A minibinder against a plasmid stabilization protein from Leptonema illini

The surface covered by this 79-residue binder takes in the target's N-terminus, the short strand that follows it and the faces of two helices. Aliphatic side chains lie along the strand and helices, with lysines and arginines around them. The target is a plasmid stabilization system protein from Leptonema illini, or possibly one domain of it. Every structure and every change in binding described here comes from computation, not measurement.

Target sequence: MRKVTVDPAAIQDIAEASRFYNRERQGLGKIFREFVQTALRQVAKQPDLYAYIAKPYRGYFMDRYPFTVYYRETEDGIHILAVLHQRRHPDYWKERLKDNAE

Starting binder: MDYEEILKKEDGIIDLIFEGFDILEAVADDEEKAKEALESFAKEVLRAAGFSEEDVERYGKEIGNSPENIALLLLLLQQ

This is the structural model for those sequences.
Amino acid sequence: MRKVTVDPAAIQDIAEASRFYNRERQGLGKIFREFVQTALRQVAKQPDLYAYIAKPYRGYFMDRYPFTVYYRETEDGIHILAVLHQRRHPDYWKERLKDNAE
Amino acid sequence: MDYEEILKKEDGIIDLIFEGFDILEAVADDEEKAKEALESFAKEVLRAAGFSEEDVERYGKEIGNSPENIALLLLLLQQ
Repeated sequence: MRKVTVDPAAIQDIAEASRFYNRERQGLGKIFREFVQTALRQVAKQPDLYAYIAKPYRGYFMDRYPFTVYYRETEDGIHILAVLHQRRHPDYWKERLKDNAE
Repeated sequence: MDYEEILKKEDGIIDLIFEGFDILEAVADDEEKAKEALESFAKEVLRAAGFSEEDVERYGKEIGNSPENIALLLLLLQQ
């Protein structure tokens, strides 16, 4: 089992999406979060199973919701960078790399 | 919930994040109850993570009052 860290911005991604789904239908935000939780556990279990979007970052494309989990492997585990809607501009997640690289 | 056992797991941080979301949603109609629930949750997690009682009290209150409360807890745990 690999060590997992989660970018605080990914927390905000999940919160924003959860609020959106709750506005669409009461209780849907919790269902969404359960799928995201399962997706994060799957990425942590098999971090090398999913394709690179742009090295060293990989993308896990969720099945039931149109969201992608952006992550990378680290020396001792993985780092979850973002959980973003697939209709977002494909390079949007890279804006977070400016903050981390600095 | 046994937070010490959760924190020993390499992916335990995932479960803590989603528990925090569920706590906030369960009391979303009462801002004061939400603050108290999240402060209590944060204190339990910080104590299990080995923070001193002085730091548990201080950071737990700050997290309970923060609009970005789960993210703040995460920052403390991942240092």

Mutations are always in the binder. Each variant is made from, and compared with, the parent, which is the best design up to that point.

Under I70F+Q78M, the binder's predicted affinity moves downward. F70 still touches target I11. M78 stays beside target T5 but cannot make the glutamine's side-chain hydrogen bond to the backbone of target V6, and its own backbone bonds to target K3 instead. Binder L75 also loses target P8. Either mutation could be responsible, and neither is kept.

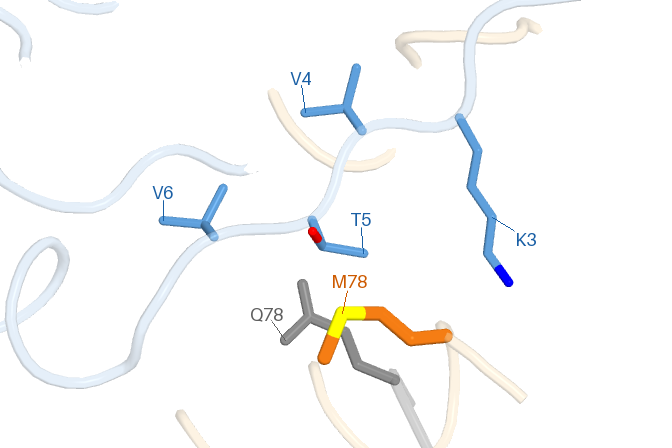
Q78M beside target K3, V4, T5 and V6, with the old side chain gray, the new one orange and target residues blue. The close-ups each come from a single predicted structure, whose polar contacts are dashed; the text follows the consensus of the predictions, so the two can differ.

For the binder in complex with the target, I70V is predicted to be an affinity-reducing change. Isoleucine rests against target I11, whereas valine, one carbon smaller, makes no lasting contact. The position seems to need enough reach to meet this hydrophobic partner, and I70 stays.

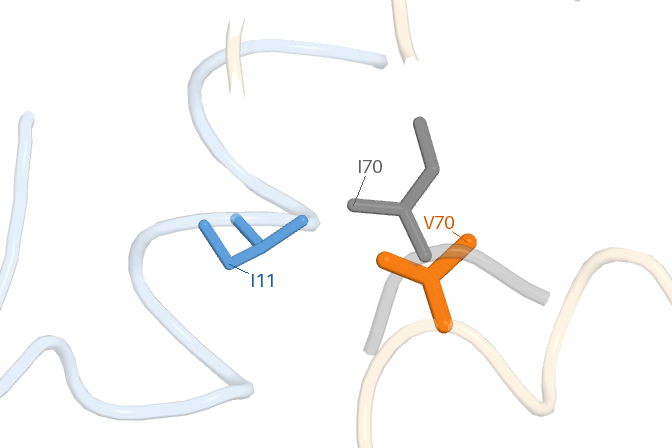
I70V beside target I11.

Computed against the parent, I14E+Q78L is strongly negative for binding, and no reliable bound structure emerges. In the parent, binder I14 lies against target V4, L40 and R41. Glutamate would bring a charge to a largely nonpolar site, while leucine at 78 could not keep the side-chain bond to target V6. Both are plausible costs, and the pair is dropped.

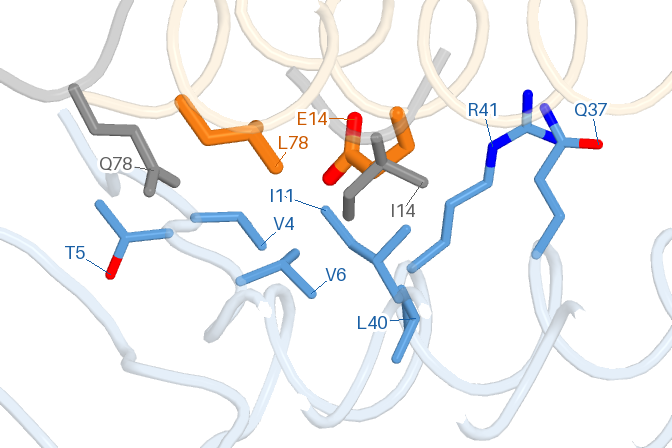
Q78L and I14E with target V4, T5, V6, I11, Q37, L40 and R41.

By prediction, E10Y+F18D+E68D leaves the binder holding the target far less tightly. Y10 gives up the glutamate's contacts with target M1, R2 and V4. F18 had covered target I14, R33, V36, Q37 and L40, but D18 retains only a salt bridge to R33. Further salt bridges, from binder D68 to target R19 and binder D11 to target R41, apparently cannot repay the lost packing and backbone bonds. The parent stands.

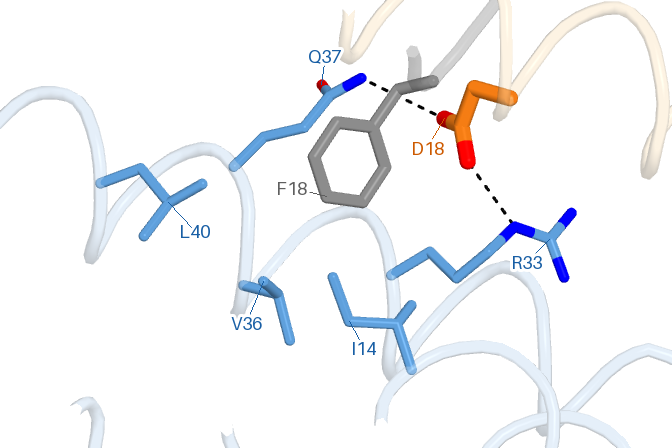
F18D with target I14, R33, V36, Q37 and L40.

Under I17F+E68N, the modelled affinity falls steeply. F17 keeps the isoleucine's partners, target V6 and I11, and adds target I14 and L40. N68 forms a hydrogen bond to target Q12, which the glutamate only grazed. These contacts do not explain the loss, although the larger ring may crowd its site. The variant is discarded.

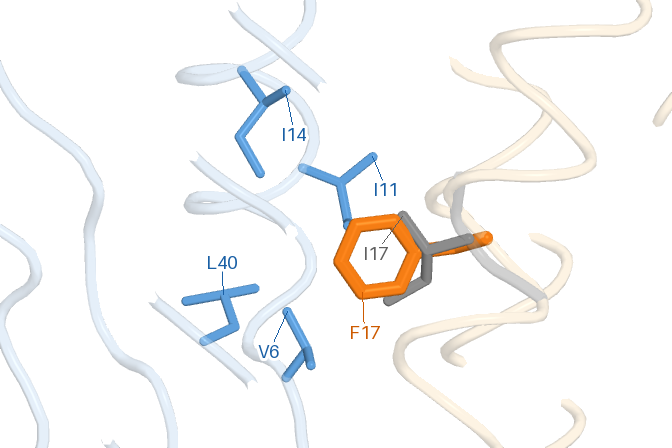
I17F with target V6, I11, I14 and L40.

In the computed complex, E10D is an affinity-enhancing change. This loop residue keeps its backbone-to-backbone hydrogen bond with target V4. The shorter side chain gives up target M1 and a hydrogen bond to the backbone of target R2, and lies against R2 and K3. Aspartate may fit the start of the strand more comfortably, though the contacts give no clear reason. E10D becomes the parent.

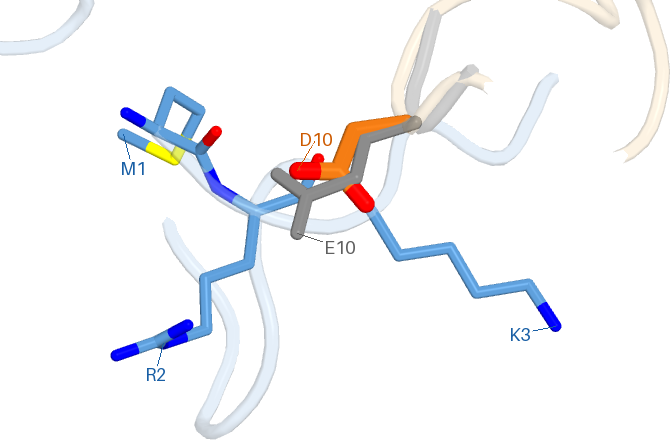
E10D with target M1, R2 and K3.

Computed against this parent, D15H+I17V+E25R is strongly negative for binding and yields no trustworthy arrangement of the two chains. Binder D15 had bonded to target Q37 and R41, and binder E25 to target N22 and R33. The variant removes both acids, places an arginine where one faced R33, and shortens the side chain covering target V6 and I11. The costs cannot be separated, and all are set aside.

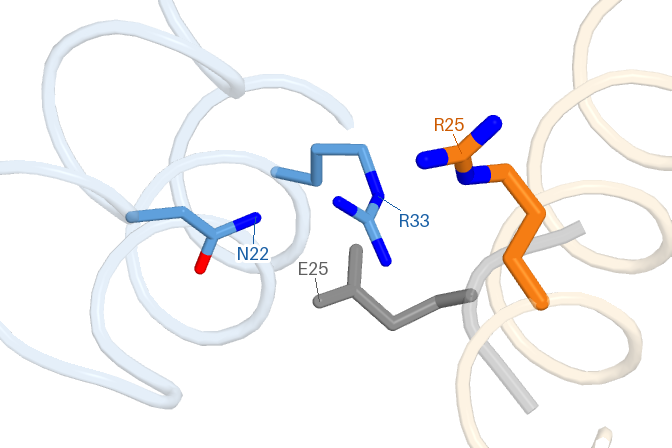
E25R with target N22 and R33, the variant laid onto the earlier design's pose.

A71P is expected to leave the binder holding the target less tightly. Proline touches target P8 and I11, as alanine does in this parent, so the contacts do not account for the decline. Proline lacks an amide hydrogen and may strain the binder's fifth helix in this setting. The parent keeps A71.

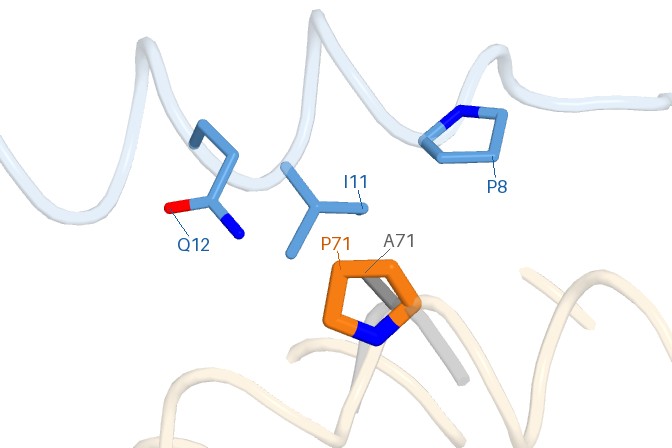
A71P with target P8, I11 and Q12.

Under F18M+E68D+Q78N, predicted affinity moves downward. M18 keeps target R33, V36 and Q37 but misses target I14 and L40. N78 no longer bonds to target V6 and only brushes K3 and T5, while D68 gains a hydrogen bond to target Q12. Binder A71 and L74 also lose target I11 and V6, respectively. Thinner hydrophobic coverage is a likely cost, and the variant is not retained.

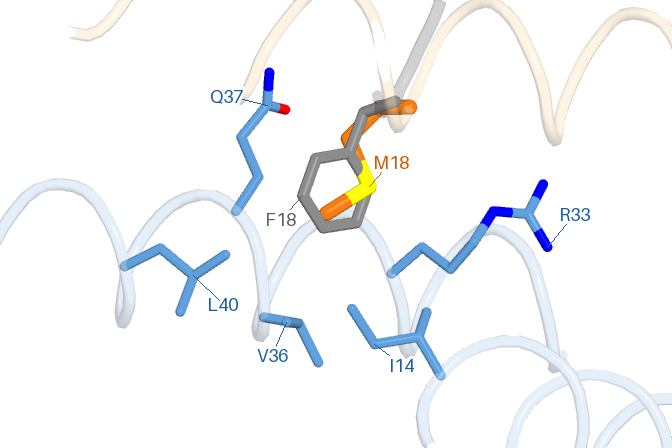
F18M with target I14, R33, V36, Q37 and L40.

For the modelled complex, D10E+E25D is a strongly affinity-reducing change. The restored E10 touches target M1, R2 and K3 and bonds to the backbones of R2 and K3. D25 keeps the salt bridge to target R33 but loses the hydrogen bond to target N22, and binder A71 and L74 again lose I11 and V6. Undoing E10D probably contributes, though the contacts scarcely explain so large a fall. The parent is unchanged.

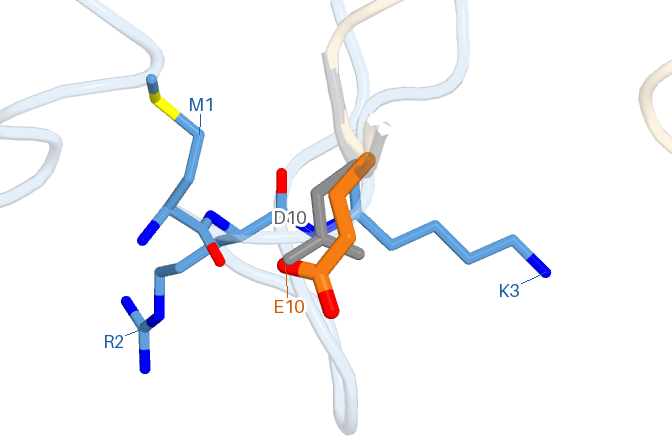
D10E with target M1, R2 and K3.

Computed against the parent, E25D+L74I is positive for binding. D25 again holds target R33 without N22, and I74 touches target I11 but not V6, where leucine reached both. The contacts offer no explanation for the gain. Aspartate at 25 is evidently acceptable alongside D10 and I74, but neither mutation can take the credit alone. Both pass into the new parent.

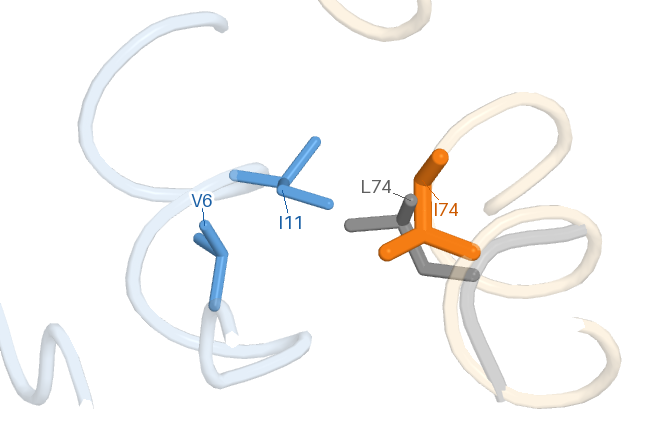
L74I with target V6 and I11.

According to the prediction, F21L+I70L+A71P leaves the binder holding the target more tightly. L21 keeps target I14, A15 and R33 while releasing I11. L70 still meets target I11, and P71 meets P8 and I11. Binder D25 now bonds to target N22 and lies against R33, perhaps because the smaller residue at 21 lets the helix settle. A71P was unfavorable alone in an earlier parent, so either its effect depends on its neighbors or the other mutations outweigh it. All three are carried forward.

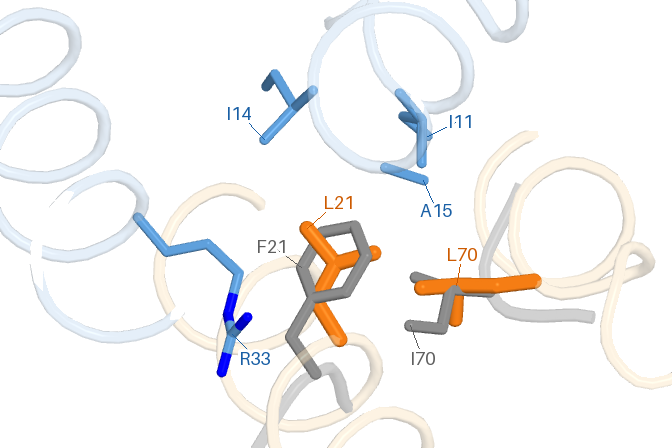
F21L and I70L with target I11, I14, A15 and R33.

Under L75A, the predicted affinity hardly moves. Leucine touches target P8, and alanine has no persistent partner on the target. That contact seems to contribute little, perhaps because binder P71 also covers P8. With nothing gained, L75 remains.

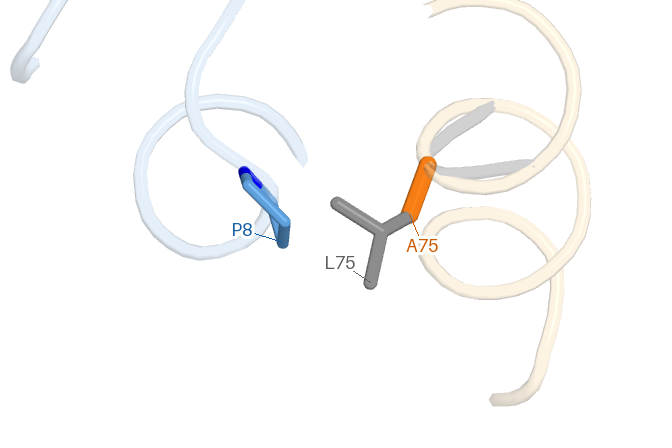
L75A beside target P8.

In the computed complex, L21N+D22R+D25L is a strongly affinity-reducing change, and the binder sits differently. Binder D22 had formed salt bridges with target K30 and R33, with L21 and D25 also meeting R33. Now R22 has no stable partner, N21 bonds to the backbone of target R2, and L25 touches target V6. Losing both acids and a hydrophobic neighbor plausibly dislodges the helix from this basic patch. The variant is dropped.

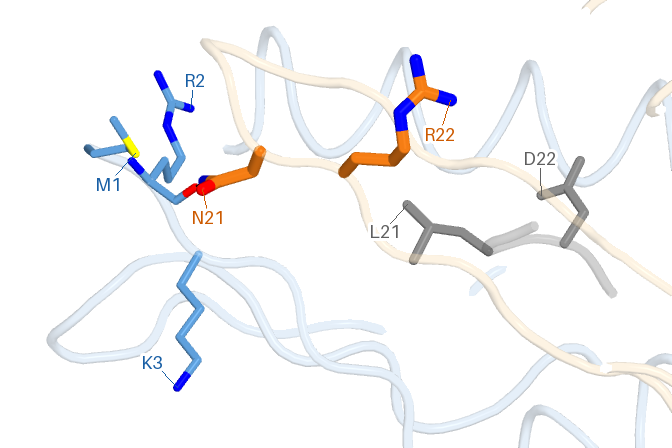
L21N and D22R with target M1, R2 and K3, the old binder laid onto the new pose.

Computed against the parent, I13V is essentially flat for binding. Valine touches target V4 as isoleucine does, and binder D11 now meets V4 too. The smaller branched side chain appears sufficient here, but the parent keeps I13.

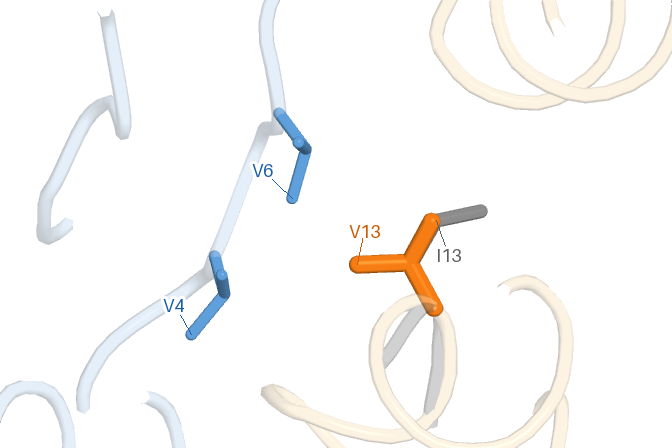
I13V with target V4 and V6.

D10H is expected to leave the binder holding the target about as tightly. Aspartate in this parent touches target M1, R2 and K3, whereas histidine touches only R2. Both keep the backbone hydrogen bond with target V4. A negative charge therefore seems dispensable at this position, although D10 is retained.

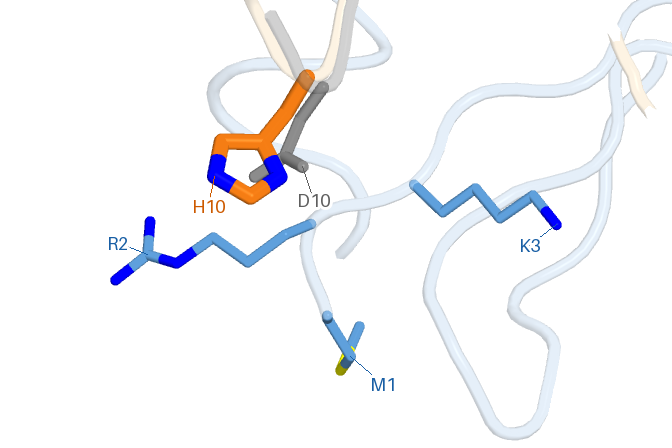
D10H with target M1, R2 and K3.

Under I14W+I17L+L70G, modelled affinity moves downward. W14 adds target Q37 and A44 to the isoleucine's partners, but L17 loses target V6 and G70 loses target I11. Binder D10 also leaves target R2 and K3 and breaks its backbone bond with V4. Binder D11 gains a salt bridge to target R41, while binder K9 comes close to that like charge. The bulky tryptophan may displace the loop, though its effect is not isolated. None of these mutations is kept.

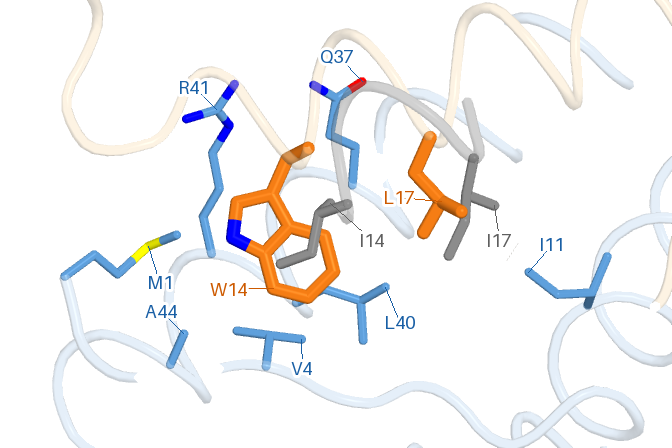
I14W and I17L with target M1, V4, I11, Q37, L40, R41 and A44.

The best design overall thus carries E10D+F21L+E25D+I70L+A71P+L74I. It is predicted to bind far better than the starting binder, and its interface is modelled with confidence.

Final binder: MDYEEILKKDDGIIDLIFEGLDILDAVADDEEKAKEALESFAKEVLRAAGFSEEDVERYGKEIGNSPENLPLLILLLQQ

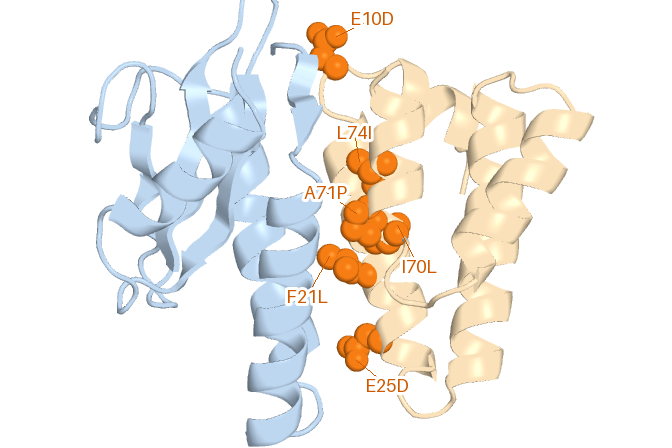
The whole final complex, with the target pale blue, the binder pale orange and side chains that differ from the start shown as orange spheres.

On this target, the predictions favor a hydrophobic center bordered by acids. The binder's second helix supplies isoleucines at 14 and 17, phenylalanine at 18 and leucine at 21, which together cover target V4, V6, I11, I14, A15, V36 and L40. Binder D15 pairs with target R41, D22 with K30 and R33, and D25 with R33. On the fifth helix, L70, P71 and I74 gather around target I11, with position 70 seemingly needing more reach than valine, and Q78 bonds to the backbone of target V6. At binder position 10, aspartate is favored over glutamate, and histidine serves about as well, with the backbone bond to target V4 intact. Positions 13 and 75 tolerate smaller side chains.

The predictions disfavor variants that put charge into the hydrophobic center, enlarge 14 or 17 to an aromatic residue, replace Q78, or set arginines opposite the target's basic patch. Those warnings rest on combined mutations, so they apply less surely to any single one. Extra contacts alone are a poor guide, since several variants gain them while losing predicted affinity.